# Designing a minibinder for bacterial holo-[acyl-carrier-protein] synthase

The target was bacterial holo-[acyl-carrier-protein] synthase: MIVGTGTDLVEIARVARSLERFGARFEERVFTPEEIAYCRRKVKTATESFAARFAAKEAGAKALGTGISRGVSWQEIEVIRRPGERPELFFHGRAAEWAVRLGARKAHLSLTHGRESAIAMVVLES

The starting binder, and first parent sequence, was: SEEEREVLMYALVDVLLAGWGKELPRSVAEEVLRWNLRENGLSVTEEEFQRYVQYIVDEVRKLL

Predicted complex (target, then binder):
């Protein structure tokens, strides 16, 4: 059973400007160390990778019904991509508590980006 | 001070994130700055507070 859905579209240039202006301060407020390491390994597409993960966190928060609010933080919604696998989305901390309340046992994530935008879709399944 | 500047930079990031994709009311910037100052054990005059809030609003709107 689907218990939540969320979609988000993000302008890559806005994420790029935030990364340029604030550097590590922005990165550390939004992304986990694992996400930062992954995105930085993508030298030519680092900004797009960051933007996609930003969109995924927004989409995940929308699927929970909370947004990034009610104690749910950016870092509690994590994107992990193992080599050769699709990206996966994990909830931690208070985001995980909200997922339990929904009866969500699986989170499905789809990410893509074009030249200007990154898009994420999250489906939560019982 | 240097502490105040560092707190201000993190407050800017927090306000940018709070206002992402929406209209940014001044009250959000005020709330976030108060929280950041309190968490770092800092206090400022009301005049300084209002100047920092205005700076945060102006800078975040450029990035939105």

All structures here were computed, and the binding outcomes came from their predicted interfaces rather than from measurement.

Round 1. E6Q, in the binder's first helix, greatly reduced predicted binding. E6 had formed a salt bridge with target R25, and the variant could not be placed on the target with confidence. Glutamine is about the size of glutamate but neutral, which suggested that the negative charge mattered here.

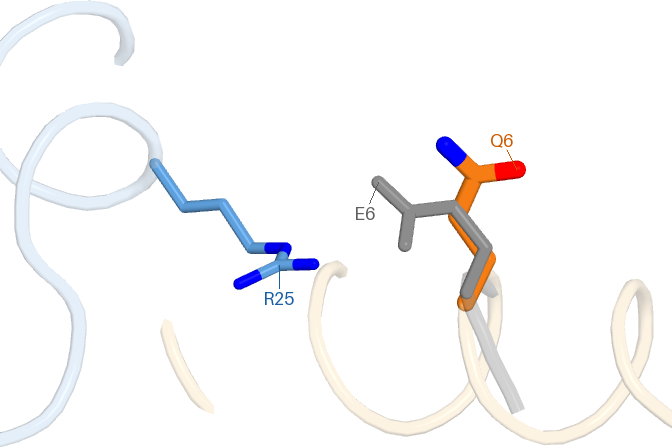
E6Q overlaid on the parent's pose, with the old side chain in gray, the new one in orange and target R25 in blue. Throughout, dashed lines are the polar contacts of just the one model drawn; the description keeps to bonds found in a majority of the models.

Round 2. L16Q/L17W was strongly disfavored by the calculation. In the parent's first helix, L16 lay against target F22 and F26, while L17 reached target V30, F54 and W74. No reliable binding mode emerged for the variant. A polar amide among aromatic rings or an oversized tryptophan could each have been responsible.

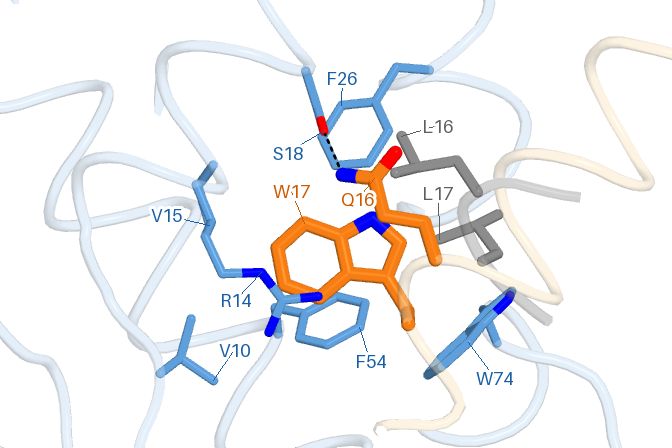
L16Q/L17W with target V10, R14, V15, S18, F26, F54 and W74.

Round 3. With E59R in the third helix, the design was expected to be a much weaker binder. E59 had paired with target R21, so the substitution probably turned attraction into repulsion between two arginines. The prediction no longer settled on a clear arrangement of the complex.

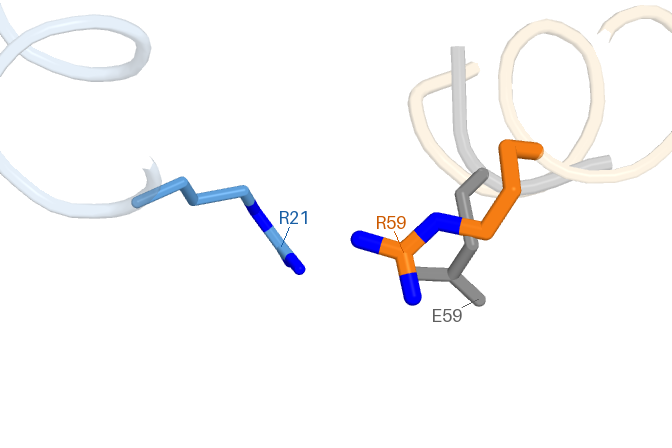
E59R shown with target R21.

Round 4. D14K/E59M sharply reduced predicted binding. The parent had salt bridges from D14, in the first helix, to target R29 and from E59 to target R21. With one charge reversed and the other removed, the binder's placement became uncertain. Both changes plausibly hurt, but their effects could not be separated.

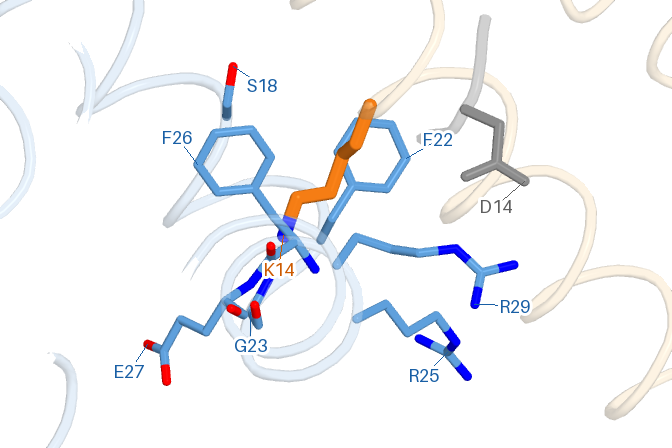
D14K overlaid on the parent's pose, with target residues including F22, R25, F26 and R29.

Round 5. The calculation heavily disfavored V13M. In the parent, this first-helix valine nestled among target F22, R25, F26 and R29, whereas the variant had no dependable fit. Methionine is also hydrophobic, so the likely problem was shape: a long, flexible chain in a space suited to a compact one.

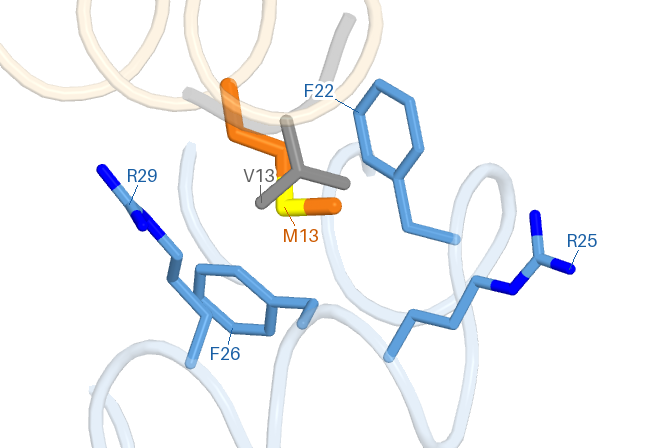
V13M with target F22, R25, F26 and R29.

Round 6. L12Q, in the first helix, gave a design expected to be a weaker binder. L12 had rested on target F22, but the variant adopted a different pose, with Q12 against target M121. A polar side chain may have made the original placement on the aromatic ring less attractive.

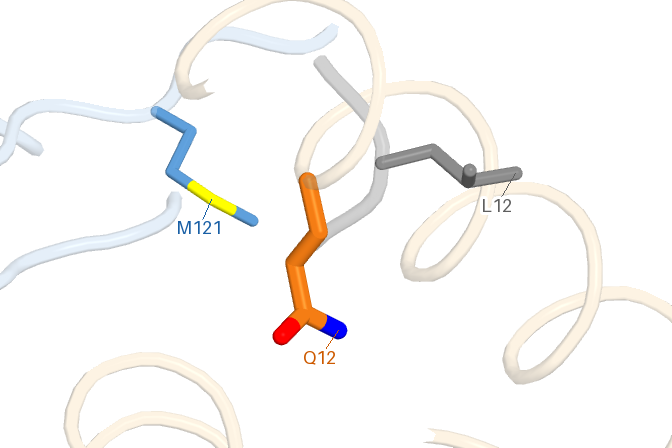
L12Q with target M121, the parent binder overlaid on the variant's pose.

Round 7. After D14E, predicted binding was greatly reduced. D14 had both touched target R29 and formed a salt bridge with it, and the variant yielded no trustworthy complex. Because glutamate keeps the charge and adds only one methylene group, this pairing seemed to depend on side-chain length too.

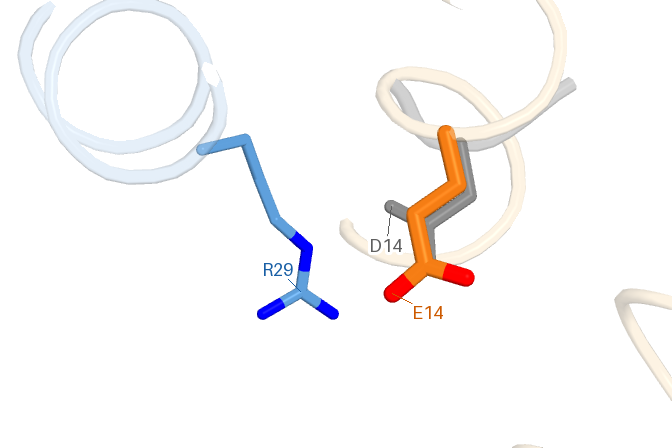
D14E overlaid on the parent's pose, with target R29.

Round 8. M9E, in the first helix, improved predicted binding. M9 had leaned on target F22 and R25. E9 gave up the F22 contact, stayed against R25 and added a salt bridge to target R21. An acid apparently suited this spot near two arginines better than a nonpolar chain did. The M9E variant replaced the starting design as the parent sequence.

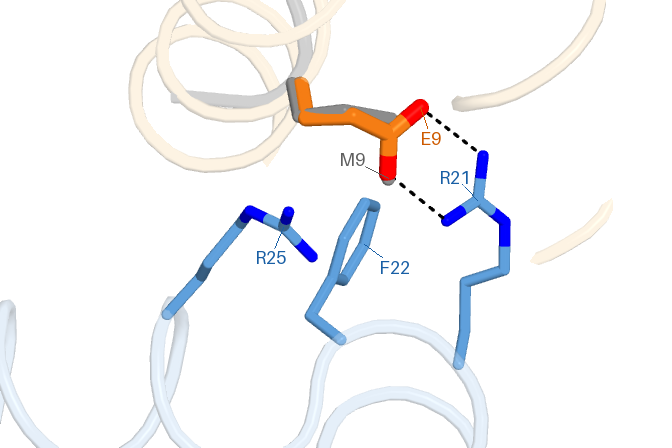
M9E with target R21, F22 and R25.

Round 9. E59N was disfavored relative to the new parent sequence. The salt bridge from position 59 to target R21 disappeared, N59 found no lasting partner, and binder L63 stopped packing against target R17. Although E9 also reached R21 in the parent, a short, neutral amide evidently could not stand in for E59.

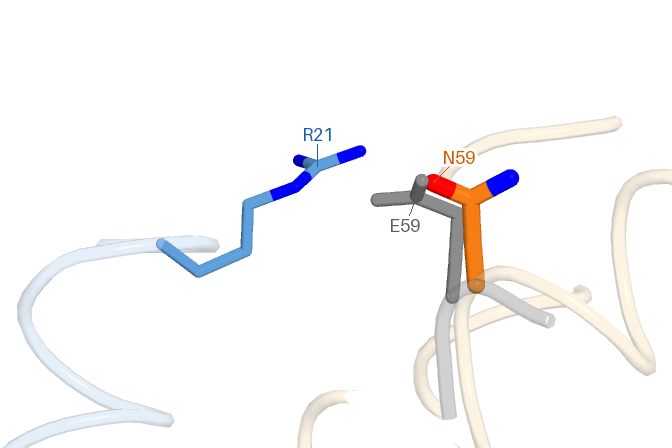
E59N shown with target R21.

Round 10. E9Q/E59D was expected to be a far weaker binder. Both parent glutamates had formed salt bridges with target R21, and without them no convincing pose was found. Glutamine removed one charge while aspartate shortened the reach of the other, so both links to that arginine may have suffered together.

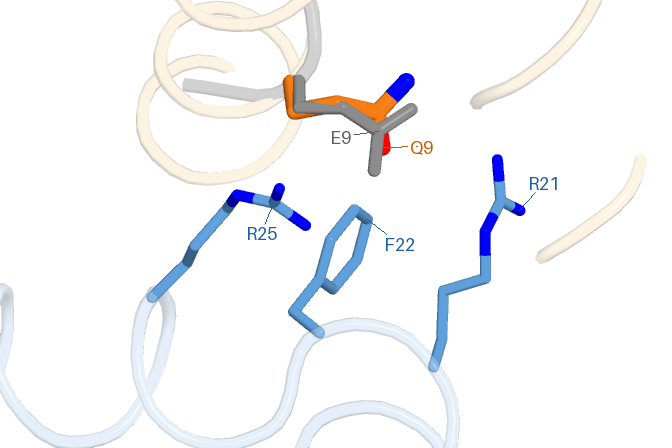
E9Q with target R21, F22 and R25.

Round 11. E9W reduced predicted binding. Tryptophan spread across target R21, F22 and R25, but it could not make the salt bridge that E9 had made with R21. Together with the earlier comparison against methionine, this suggested that charge pairing was worth more at position 9 than hydrophobic coverage.

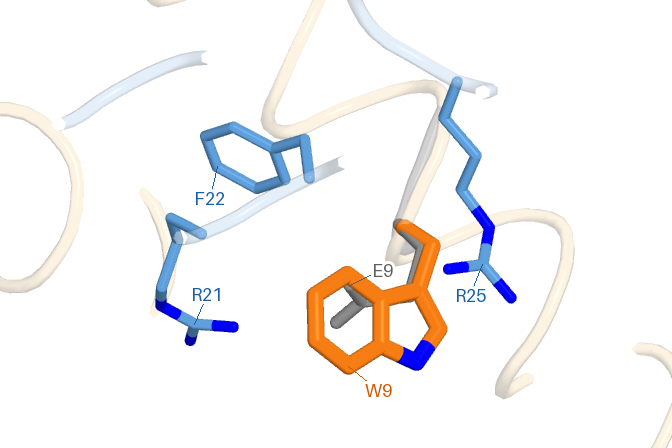
E9W with target R21, F22 and R25.

Round 12. Y10H/E59F was strongly disfavored by the calculation. Y10, in the first helix, had lain against target R25 and R29, and E59 had paired with target R21. The variant's position on the target was unresolved. Losing E59 had been harmful by itself, so the cost of the smaller ring at position 10, if any, remained unknown.

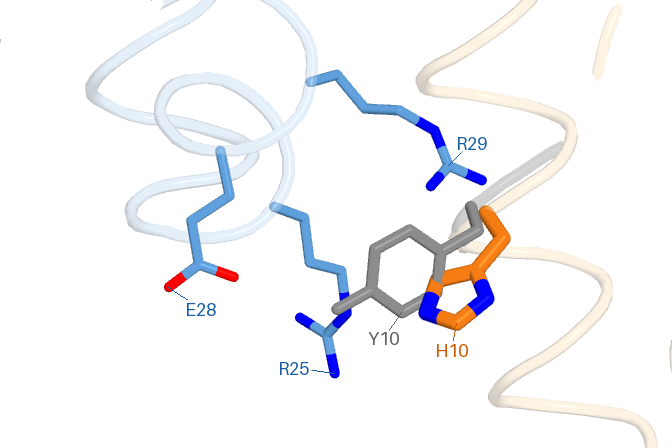
Y10H overlaid on the parent's pose, with target R25, E28 and R29.

Round 13. R5F, early in the first helix, was favored by the calculation. Neither side chain touched the target consistently, so direct contacts did not explain the gain, though removing a positive charge may have helped opposite an arginine-rich surface. Elsewhere, binder Y10 and N36 gained hydrogen bonds to target E28 and R29, respectively. Binder L16 lost contact with target F26, and binder L63 left target R17, its backbone hydrogen bond switching to target R14. The parent sequence now carried R5F/M9E.

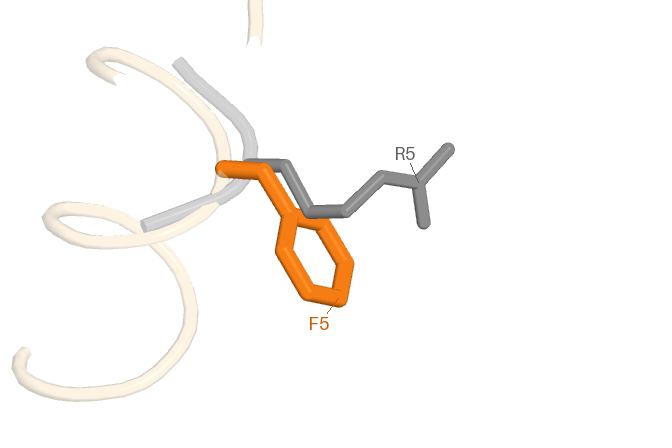
R5F, with no target residue close enough to be drawn.

Round 14. With Y10K/E59V, predicted binding fell steeply. Y10 had been hydrogen bonded to target E28 while touching target R25 and R29, and E59 had still bridged to target R21. The variant lacked a credible bound arrangement. Lysine may have been repelled by the arginines, but the loss of E59 again clouded the interpretation.

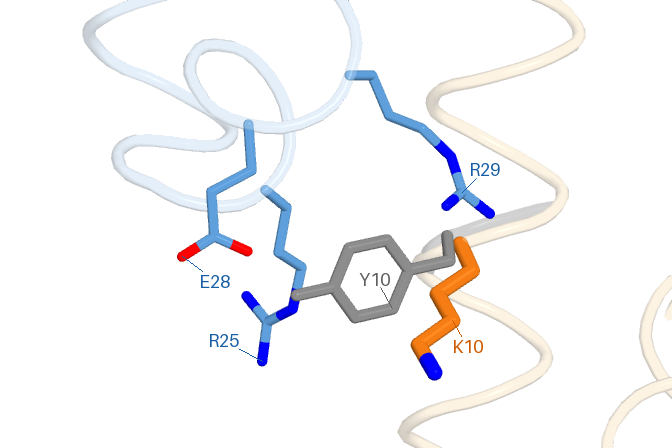
Y10K overlaid on the parent's pose, with target R25, E28 and R29.

Round 15. D14G produced what was expected to be a much weaker binder. It removed the side chain that paired with target R29 and left the pose in doubt. Glycine can also destabilize a helix, but since helix-friendly glutamate had fared badly too, a specific fit of aspartate to R29 was the simpler explanation.

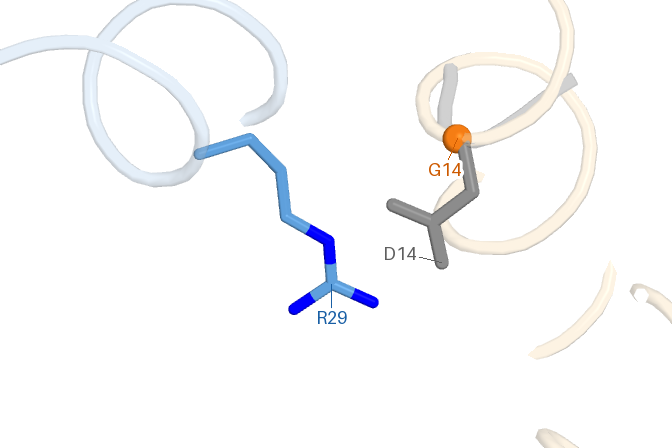
D14G overlaid on the parent's pose, with target R29.

Round 16. L17F greatly reduced predicted binding. Like leucine, phenylalanine touched target F26, F54 and W74, but it traded target V30 for S18. Binder Y10 lost its hydrogen bond to target E28, and binder V13 and W20 lost contact with target R25 and F26, respectively, although binder L63 regained its backbone hydrogen bond to target R17. The larger, rigid ring probably fitted poorly and nudged the surrounding interface out of place.

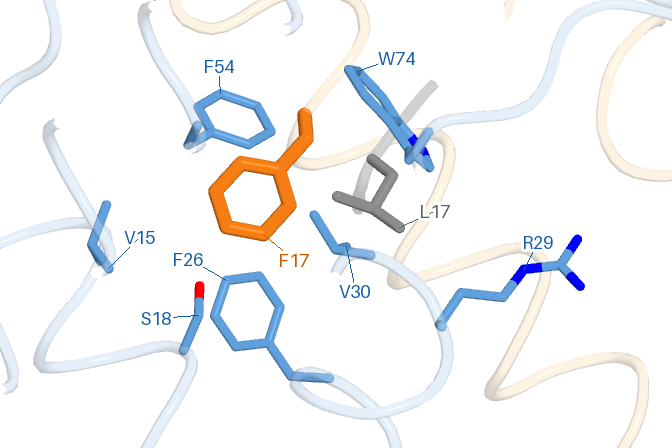
L17F with target V15, S18, F26, R29, V30, F54 and W74.

Round 17. E6L/L16M was heavily disfavored by the calculation. L6 made no persistent contact where E6 had paired with target R25. M16 kept leucine's contact with target F22 and added F26, while binder W20 lost its own contact with F26. The result for E6Q made the missing acid a likely cause, though methionine may have contributed.

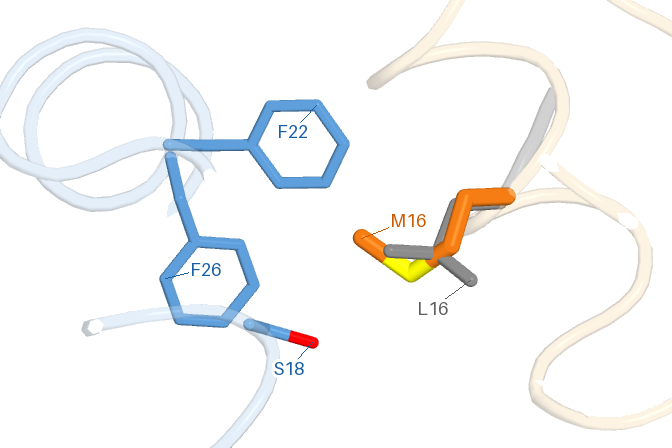
L16M with target S18, F22 and F26.

Round 18. L12A/G19V, both in the first helix, improved predicted binding. A12 still touched target F22, as leucine had, and position 19 had no stable target contact before or after. Binder L16, W20 and L63 picked up packing against target F26, S18 and R17, respectively. Alanine may have let the helix settle closer, or valine may have restrained the backbone just before W20. Neither was tested alone, and both were carried forward.

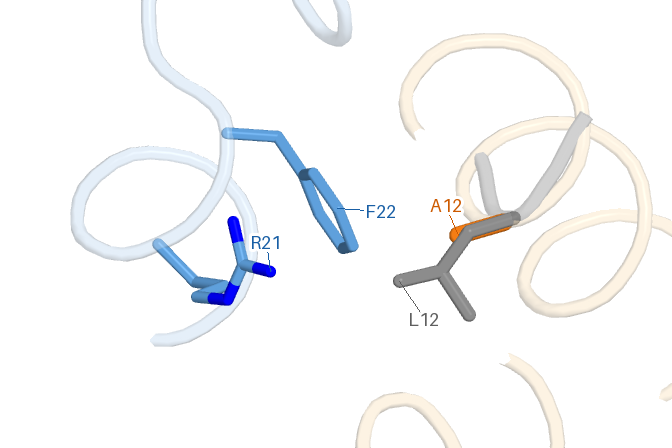
L12A with target R21 and F22.

The best design overall carried R5F/M9E/L12A/G19V. Its interface was predicted with confidence, and it was expected to be a far stronger binder than the starting design.

Its sequence was: SEEEFEVLEYAAVDVLLAVWGKELPRSVAEEVLRWNLRENGLSVTEEEFQRYVQYIVDEVRKLL

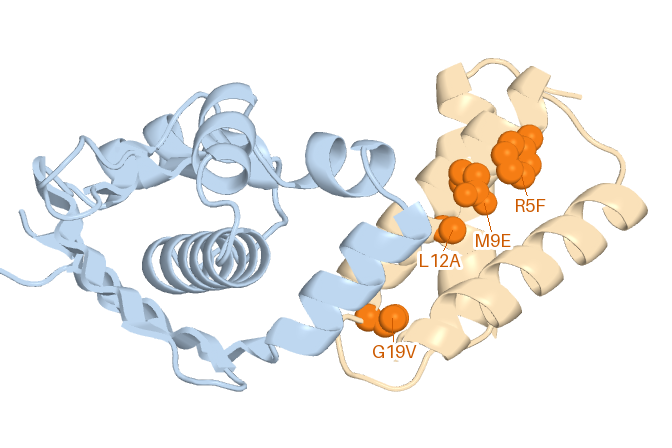
The final complex, with the target in pale blue, the binder in pale orange and side chains that differ from the start as orange spheres.

Against this target, the predictions favored a closely fitted hydrophobic center bordered by acids. Binder E6 paired with target R25, E9 with R21 and R25, D14 with R29, and E59 with R21. Glutamate was preferred at positions 6, 9 and 59, and the shorter aspartate at 14. Every variant that replaced one of these acids was disfavored.

In the center, the predictions favored nonpolar side chains of modest size. Binder A12, V13 and L16 covered target F22, with the latter two also touching F26, and binder L17 fitted against target F26, V30, F54 and W74. Binder Y10 added a ring against target R25 and R29 and a hydrogen bond to E28, though it was never changed alone. Binder W20, in the loop after the first helix, lay across a patch including target V10, V15 and F54, while binder N36, Y55 and L63 hydrogen bonded to target arginines. These four were never varied, so their preferences remained untested.

The changes to avoid, by these predictions, were neutralizing or reversing the interface acids, lengthening D14, enlarging V13 or L17, and placing a polar side chain at position 12 against target F22.